Designing a nanobody against a WbuC-family cupin

A surface that mixes charged and nonpolar side chains sets a binder two tasks. It must cover the nonpolar groups closely, and it must compensate any charged group that it strips of water. The site considered here, on a WbuC-family cupin fold metalloprotein from Chitinivibrio alkaliphilus, is such a surface, formed largely by loops. None of the binders was made or assayed, and all structures and outcomes are computed.

Target sequence: MSMNDIFPKGIHPALEERLLRDSRNSHRRRSHYEIHDSLQDSTQRFLNIMQRDSYIPPHTHTSPGAWELFTLCRGAAEVLLFFDETSTISQRISLRSQRMPYFCEIPAGIAHSVYAQEDDTILLEIKPGPYTPKTRADQCAWAPSEESPQAKKFLQWLKTATIGDSY

Starting nanobody (VHH): QVQLVESGGGLVQAGGSLRLSCAASGSISGLINTGWYRQAPGKQRELVATIYPSGFPYYADSVKGRFTISRDNAKNTVYLQMNSLKPEDTAVYYCRHLFVIDDEKVAYWGQGTQVTVSS

A model of the two together, with the target as the first chain:
């Protein structure tokens, strides 16, 4: 109960250490902390705690008006945008502490992914609610699934590719 | 269910301009984006520009600065303004709307409109 007793809500050292530990021990190499009280909240807000080897498959948010904002709390991350329905990288946005752009907001429908450049990276993610489950329409068919034996190789490609490259 | 009609193609001298239109009939509910593609003889179809409902556009490098994609929501029409045309822009241009239908992405293509740029 101590971690849920913070008023106003925030992160304290014991909670941060637990979240970092959980992300290191997860098979997905990341963990989430939901700041919103329920999936019905009109604004979903959560921390995404990631290790460098965590692979988030490129995806879209196809619900109307489904933007997503990323900002960095700890570490470093890279947000990638993809050109239309292809694996072609259209933009790379580096998020680092105290460096511009400070945040980025991705419009609805644009394919994107994010990876941690440092272990123990914490992102704040904000998007409209209520929560809706992801569907097949949100998947990028050209990208390996998280469970694919190709996922590790693909993540390495994401880290080394430049704008205009395709997989 | 949705039908797309391209117009505005034709013959133009290098350096000239054309505006392509893509008019949609039917519901645009579930629209993800609209793209203009082109295919020159003996070449693969390539993406030229995309526009999202937010108004956010993407352009292929070969047309950036010369082409502008836009939308008129009242007319359910997407435009491609093509300026400073070059002979290498010669192609059949296709409009494509991408939708979510029953949790799947579904593409609808127009018939295509010919653009010919003479030197």
């Amino acid at each position: 109960m101590s971690m849920n007793d913070i008023f106003p809500k925030g992160i304290h050292p014991a909670l941060e250490e637990r979240l970092l530990r959980d992300s290191r021990n997860s098979h997905r190499r990341r963990s989430h902390y939901e700041i919103h009280d329920s999936l019905q909240d009109s604004t979903q807000r959560f921390l995404n705690i990631m290790q460098r080897d965590s692979y988030i498959p490129p995806h879209t948010h196809t619900s109307p008006g489904a933007w997503e904002l990323f900002t960095l709390c700890r570490g470093a991350a890279e947000v990638l945008l993809f050109f239309d329905e292809t694996s072609t990288i259209s933009q790379r946005i580096s998020l680092r502490s105290q460096r511009m752009p400070y945040f980025c907001e991705i419009p609805a429908g644009i394919a994107h992914s994010v990876y941690a450049q440092e272990d123990d990276t914490i992102l704040l993610e904000i998007k409209p609610g209520p929560y809706t489950p992801k569907t097949r329409a949100d998947q990028c068919a050209w990208a390996p699934s998280e469970e694919s034996p190709q996922a590790k190789k693909f993540l390495q490609w994401l880290k080394t590719a430049t704008i205009g490259d395709s997989y | 269910q949705v039908q797309l009609v391209e117009s505005g193609g034709g013959l133009v001298q290098a350096g000239g301009s054309l505006r392509l239109s893509c008019a949609a009939s039917g519901s645009i509910s579930g629209l993800i984006n609209t793209g203009w593609y082109r295919q020159a003889p003996g070449k693969q179809r390539e993406l030229v520009a995309t526009i999202y409902p937010s108004g956010f556009p993407y352009y292929a490098d070969s047309v950036k600065g010369r082409f502008t994609i836009s939308r008129d929501n009242a007319k359910n029409t997407v435009y491609l303004q093509m300026n400073s045309l070059k002979p290498e822009d010669t192609a059949v241009y296709y409009c494509r709307h991408l939708f979510v239908i029953d949790d799947e992405k579904v593409a609808y293509w127009g018939q295509g409109t010919q653009v010919t740029v003479s030197s």

Residues are numbered sequentially along each chain, without an antibody numbering scheme.

In the starting model, the target's Asp84 receives hydrogen bonds from the binder's Asn33 and Tyr37 and forms a salt bridge with its Arg96. The binder's CDR2 covers a mostly nonpolar patch that includes target Phe83, Pro107 and Ile110, while CDR3 lies against target Glu85 and the stretch from Thr135 to Ala137. Each trial makes replacements in the binder and is compared with the reference, the best design so far, which at first is the starting nanobody.

Trial 1. T50G/V100T changes Thr50 in CDR2, which rests against target Asp84, and Val100 in CDR3, which touches target Thr62 and Ala137. The modelled interaction gets weaker. Gly50 has no lasting contact, Thr100 keeps only Ala137, and the binder's Tyr58 trades target Ser90 and Ile110 for Asp84. Lost packing is a plausible cause, but the two replacements cannot be judged separately.

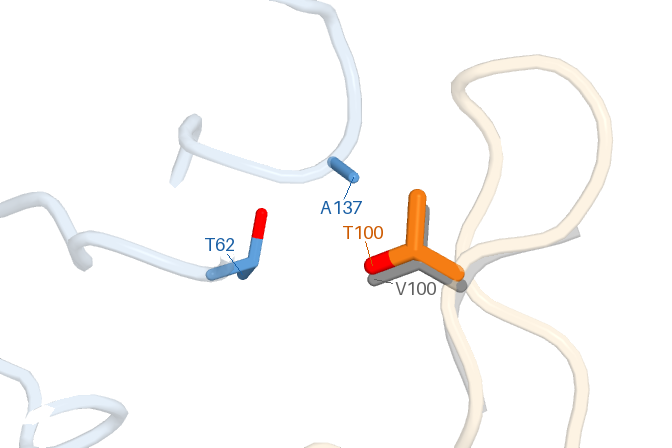
V100T near target Thr62 and Ala137, with the old side chain in gray, the new one in orange and target residues in blue. Here and below, any dashes link polar atoms that lie close in one sampled model; the text counts only contacts that most of the models share.

Trial 2. L98Q replaces a CDR3 leucine that lies against target Glu85. The modelled interaction becomes far weaker, and the variant has no reliable placement on the target. Glutamine could in principle hydrogen-bond to glutamate, but the result suggests that leucine's nonpolar bulk matters more here, either for packing or for supporting the loop.

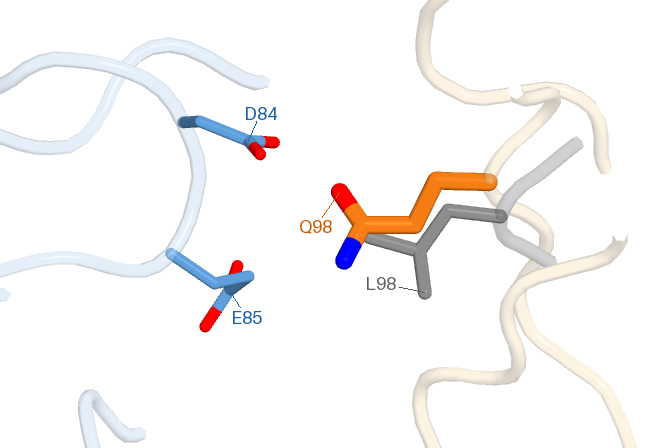
L98Q beside target Asp84 and Glu85.

Trial 3. Y59W enlarges a CDR2 residue that only grazes target Phe83. The modelled interaction gets stronger, and this variant becomes the reference. Trp59 also just grazes Phe83, so its own contacts do not explain the gain. The binder's Thr50 now hydrogen-bonds to target Asp84, which may reflect a small adjustment of CDR2.

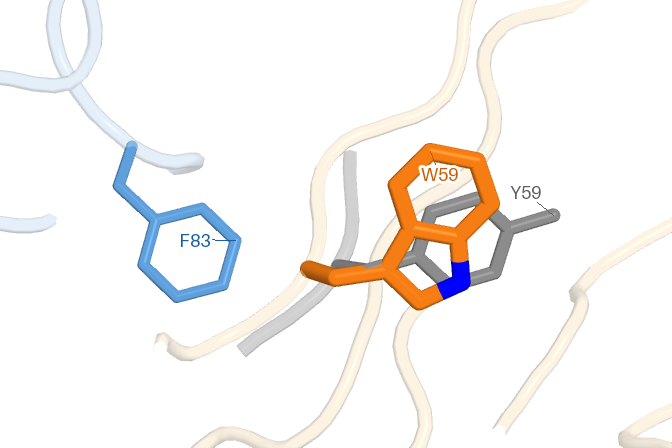
Y59W beside target Phe83.

Trial 4. Y58M acts on the neighboring CDR2 tyrosine, which in the reference touches target Leu81, Phe83, Ser90 and Ile110. A much stronger modelled interaction results, and Met58 is carried forward with Trp59. Methionine keeps the contacts with Phe83, Ser90 and Ile110 and exchanges Leu81 for Phe82. Its flexible, unbranched chain probably follows this largely nonpolar surface better than a rigid ring can.

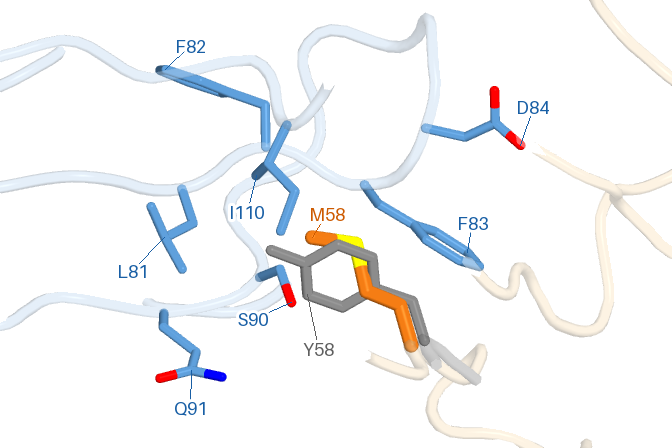
Y58M among target Leu81, Phe82, Phe83, Ser90 and Ile110.

Trial 5. N33T replaces the CDR1 asparagine that hydrogen-bonds to target Asp84. The modelled interaction is essentially unchanged, and the reference stays. Thr33 scarcely reaches Asp84, but the binder's Tyr52 gains a hydrogen bond to that residue's backbone, and its Thr50 now touches target Phe83. These gains may offset the lost bond.

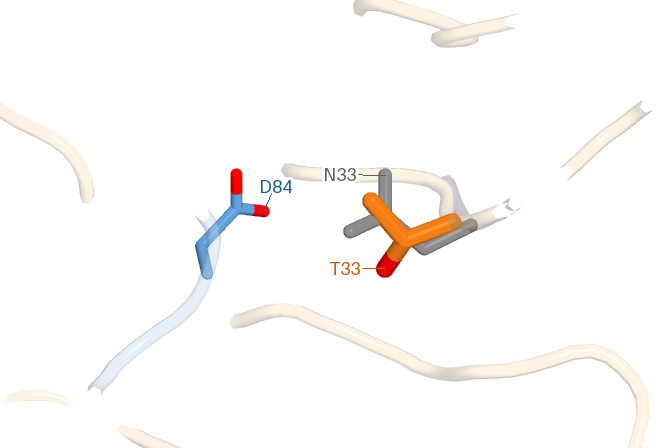
N33T beside target Asp84.

Trial 6. R96P replaces the arginine at the base of CDR3, the salt-bridge partner of target Asp84. The modelled interaction weakens sharply, leaving no dependable bound structure. Proline cannot balance the carboxylate's charge, and it also removes a backbone NH and restricts the chain. Either the lost ion pair or a distorted CDR3 could be responsible.

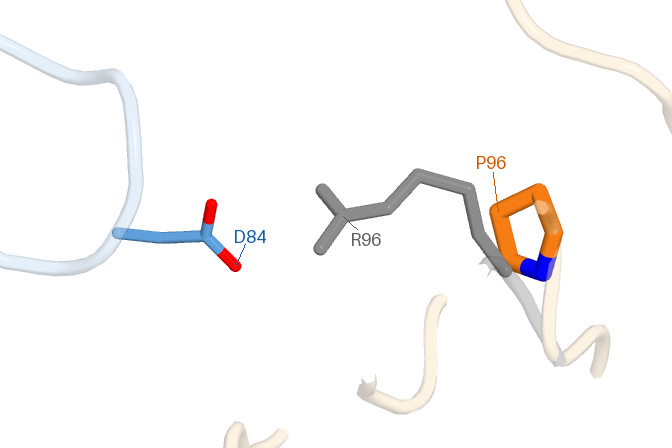
R96P near target Asp84, with the variant overlaid on the reference pose.

Trial 7. Y52T shortens a CDR2 residue whose ring covers target Gly109 and Ile110. The result is a weaker modelled interaction. Thr52 reaches only Ile110, and although the binder's Tyr37 gains a hydrogen bond to target Asp84, its Thr50 loses one. Glycine leaves the target backbone exposed, and a broad ring probably covers it better than threonine does.

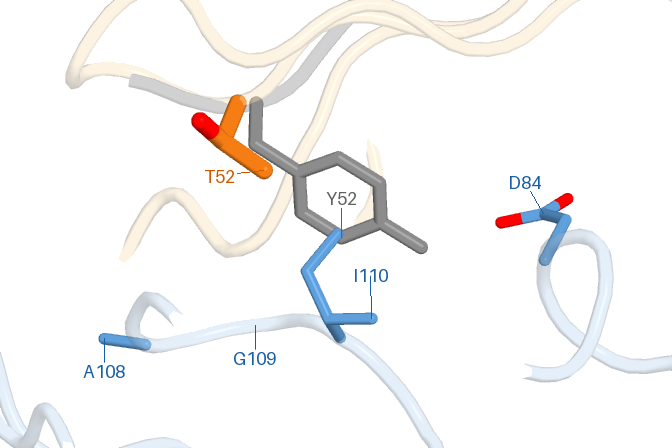
Y52T near target Asp84, Gly109 and Ile110.

Trial 8. F99L/A107P changes two CDR3 residues, neither in regular contact with the target. The modelled interaction holds about level, so the pair is not adopted. Leu99 and Pro107 of the binder also stay clear of the target. The loop seems to accommodate these replacements together without benefiting from them.

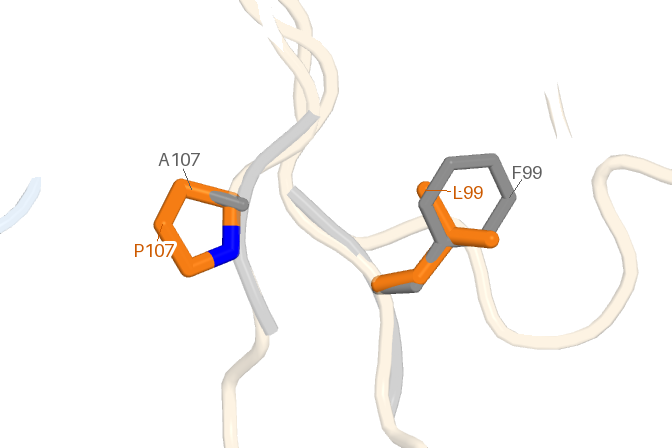
F99L/A107P, with no target residue near enough to be drawn.

Trial 9. Y52F/K105S removes the hydroxyl from Tyr52, which lies over target Gly109 and Ile110, and shortens Lys105 in CDR3. The lysine packs against target Glu85 and Ala137, forming a salt bridge with the first and a hydrogen bond to the backbone of the second. The modelled interaction gets much weaker, and the binding geometry is uncertain. Serine lacks lysine's reach and charge, which is a likely cause, but the missing tyrosine hydroxyl may also count.

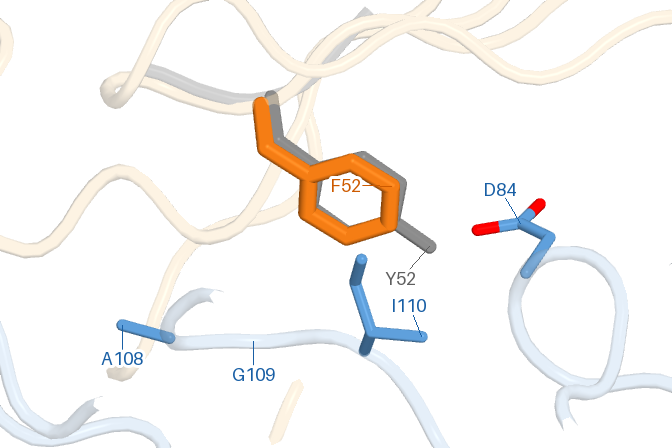
Y52F near target Asp84, Gly109 and Ile110.

Trial 10. F56Q puts an amide in place of the CDR2 ring that touches target Leu81, Pro107 and Ile110. This weakens the modelled interaction. Gln56 retains only Ile110, and the binder's Met58 loses target Ser90. A new hydrogen bond from its Lys105 to target Thr60 does not make up the difference. A polar, flexible chain appears to be a poor cover for this nonpolar patch.

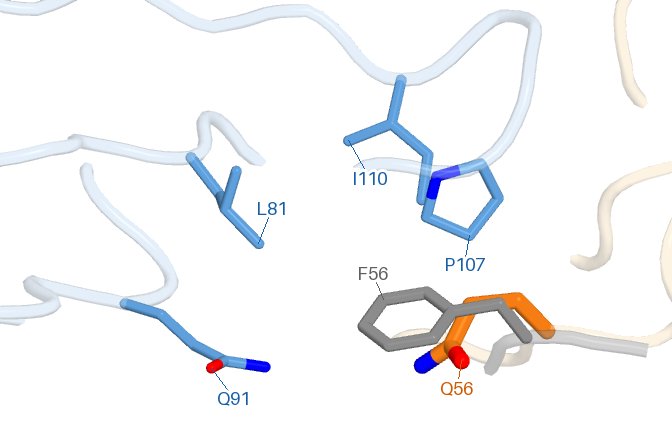
F56Q among target Leu81, Gln91, Pro107 and Ile110.

Trial 11. F56P replaces the same phenylalanine, over target Leu81, Pro107 and Ile110, with a compact nonpolar residue. Here too the modelled interaction is weaker. Pro56 merely brushes target Pro107, and the binder's Met58 loses target Phe82 and Ser90. Nonpolar character alone seems insufficient without the reach to span the patch, though proline may also disturb the CDR2 backbone.

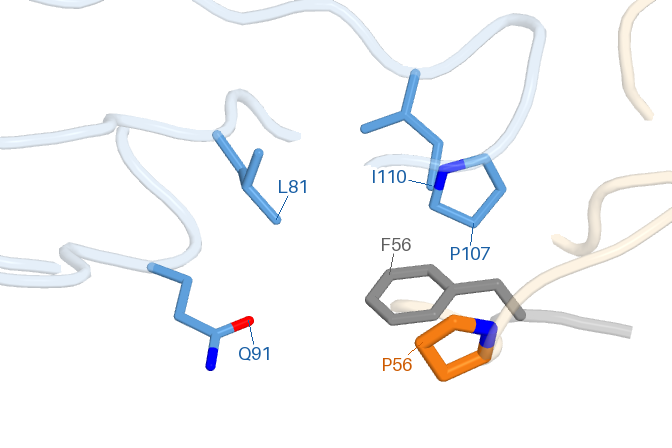
F56P among target Leu81, Gln91, Pro107 and Ile110.

Trial 12. Y52R/S54R places two arginines in CDR2, where Tyr52 covers target Gly109 and Ile110 and Ser54 touches target Pro107. The modelled interaction is far weaker, with no trustworthy arrangement of the complex. Two long cations are probably hard to fit against this uncharged target loop and may repel each other. The trial does not reveal the share of each.

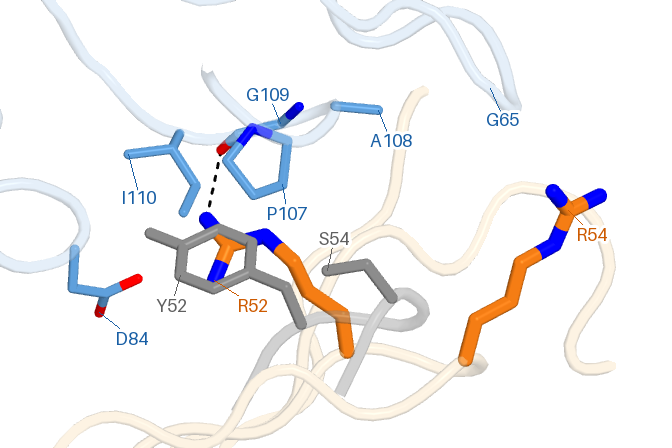
Y52R/S54R near target Gly65, Pro107, Gly109 and Ile110.

Trial 13. T50Y/M58I changes Thr50, which packs against and hydrogen-bonds to target Asp84, and Met58, which touches target Phe82, Phe83, Ser90 and Ile110. The modelled interaction loses a great deal of strength. Tyr50 contacts Phe83 and Asp84 and bonds to the Asp84 backbone, but Ile58 keeps only Phe83. The binder's framework residues Leu47 and Ala60 also lose contacts. Crowding by tyrosine, the shorter reach of isoleucine, or both could unseat this region.

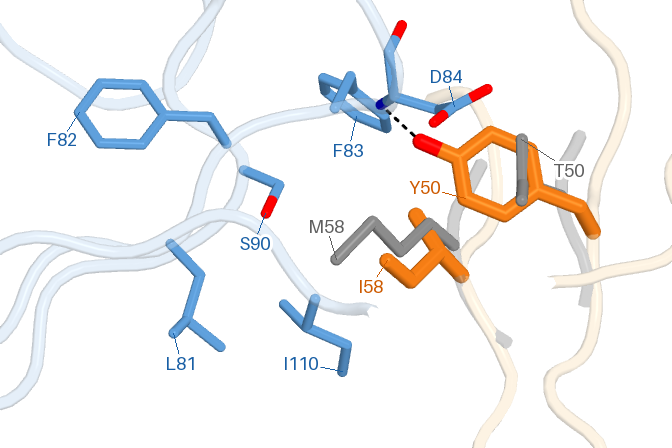
T50Y/M58I among target Phe82, Phe83, Asp84, Ser90 and Ile110.

Trial 14. F56Y adds a hydroxyl to the ring lying on target Leu81, Pro107 and Ile110. The modelled interaction stays much the same, and Phe56 is kept. Tyr56 retains Pro107 and Ile110 and hydrogen-bonds to target Gln91, but no longer touches Leu81. Read alongside glutamine and proline, this suggests that the aromatic ring is the useful feature at position 56.

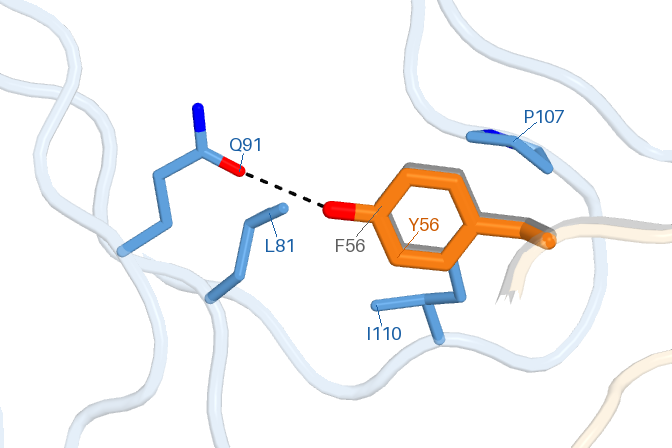
F56Y among target Leu81, Gln91, Pro107 and Ile110.

Trial 15. N33H/V100A replaces Asn33, hydrogen-bonded to target Asp84, and Val100, packed against target Thr62 and Ala137. The modelled interaction falls off steeply, and the variant cannot be positioned with confidence. Trial 5 suggests that the asparagine's bond is dispensable, so the bulk of histidine, the packing lost with alanine, or both are more likely causes.

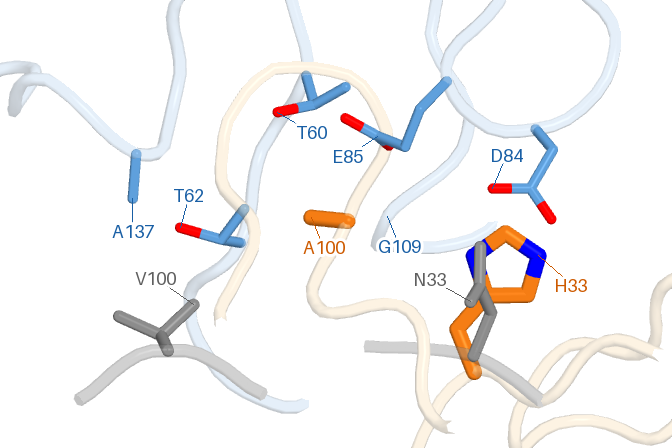
N33H/V100A near target Thr62, Asp84, Glu85 and Ala137, with the variant overlaid on the reference pose.

Trial 16. N33T/P53T replaces Asn33, the hydrogen-bond donor to target Asp84, together with Pro53, a CDR2 residue with no persistent target contact. The modelled interaction strengthens, and both replacements enter the reference. As in trial 5, Thr33 hardly touches Asp84, while the binder's Tyr52 bonds to the Asp84 backbone and its Thr50 meets target Phe83. Since N33T alone was neutral, the gain seems to need P53T, by itself or in combination. Thr53 makes no regular contact, so the mechanism is unclear; removing proline may let CDR2 settle more easily.

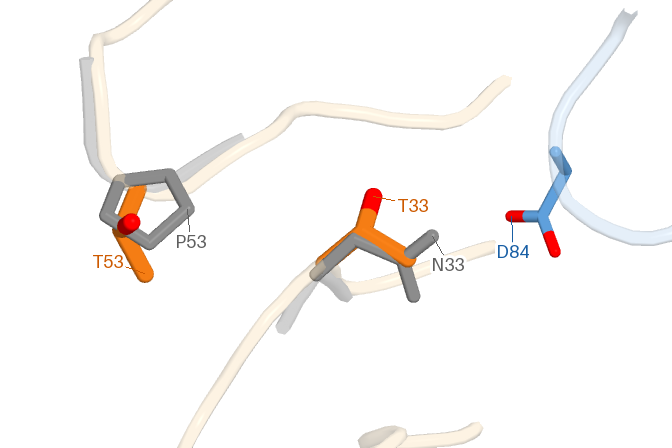
N33T/P53T in the vicinity of target Asp84.

Trial 17. S54R lengthens a CDR2 serine that now only skims target Pro107. A far weaker modelled interaction follows. Arg54 just reaches target Gly65 and forms no salt bridge. The binder's Ile32 loses target Thr62 and Gly109, and its Tyr52 loses the bond to the Asp84 backbone. Arginine seems to displace its neighbors, and it may likewise have contributed to the result of trial 12.

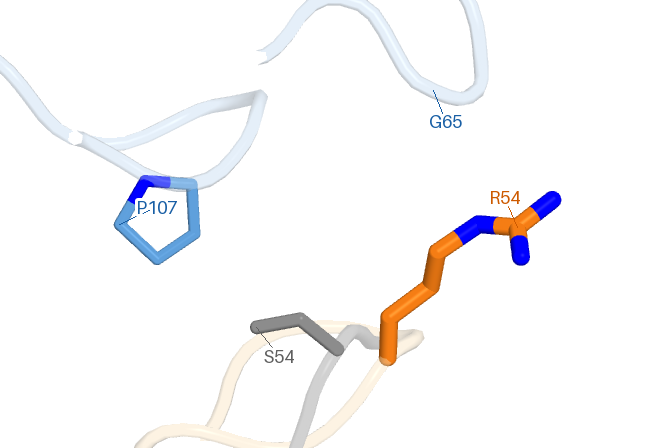
S54R near target Gly65 and Pro107.

Trial 18. T33R puts a positive charge in CDR1, where Thr33 lies at the fringe of target Asp84. The modelled interaction gets much weaker. Yet Arg33 forms salt bridges with target Asp84 and Glu85, and the binder's Arg96 gains one with Glu85. Meanwhile its Thr50 loses both the Asp84 hydrogen bond and the Phe83 contact, and its Ile32 loses target Gly109. The added ion pairs probably fail to repay the cost of crowding and dehydrating another large, charged side chain.

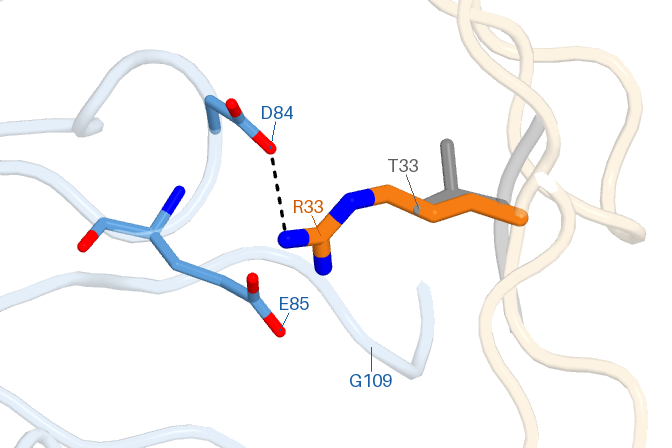
T33R near target Asp84, Glu85 and Gly109.

The best design is the reference from trial 16, carrying N33T/P53T/Y58M/Y59W. Its modelled interaction is far stronger than that of the starting nanobody, and its interface is predicted with confidence.

Final sequence: QVQLVESGGGLVQAGGSLRLSCAASGSISGLITTGWYRQAPGKQRELVATIYTSGFPMWADSVKGRFTISRDNAKNTVYLQMNSLKPEDTAVYYCRHLFVIDDEKVAYWGQGTQVTVSS

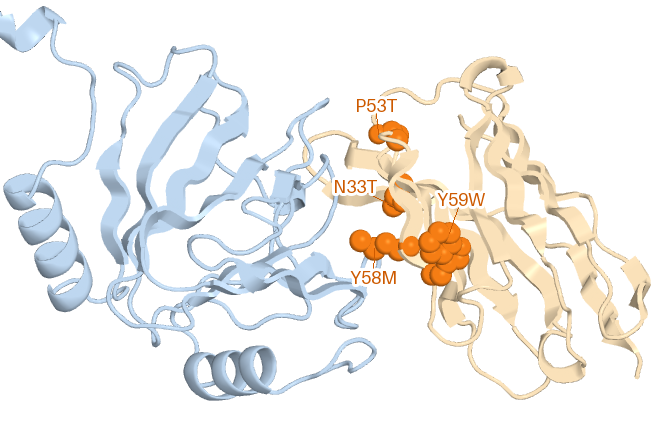
The whole final complex, with the target in pale blue, the binder in pale orange and side chains that differ from the start as orange spheres.

Around target Asp84 and Glu85, the predictions favor a binder that keeps arginine at position 96 and leucine at 98. Threonine at 50 and lysine at 105 supply further polar contacts, and valine at 100 packs against target Thr62 and Ala137, although these three were changed only in pairs with other positions. The binder's Ile32, Leu47, Ala60, Asp103 and Glu104 also line the modelled interface, the last paired with target Arg136, but none was varied.

Over the target's nonpolar patch, the predictions favor flexible methionine at 58, an aromatic ring at 56, and tyrosine at 52 to cover target Gly109 and Ile110. They also favor tryptophan at 59 and threonines at 33 and 53 together, which appear to act indirectly. They disfavor arginine at 33 or 54, proline at 56 or 96, glutamine at 56 or 98, and a short side chain at 52. In these models, close fit along CDR2, with the existing charge pairs preserved, serves better than added salt bridges.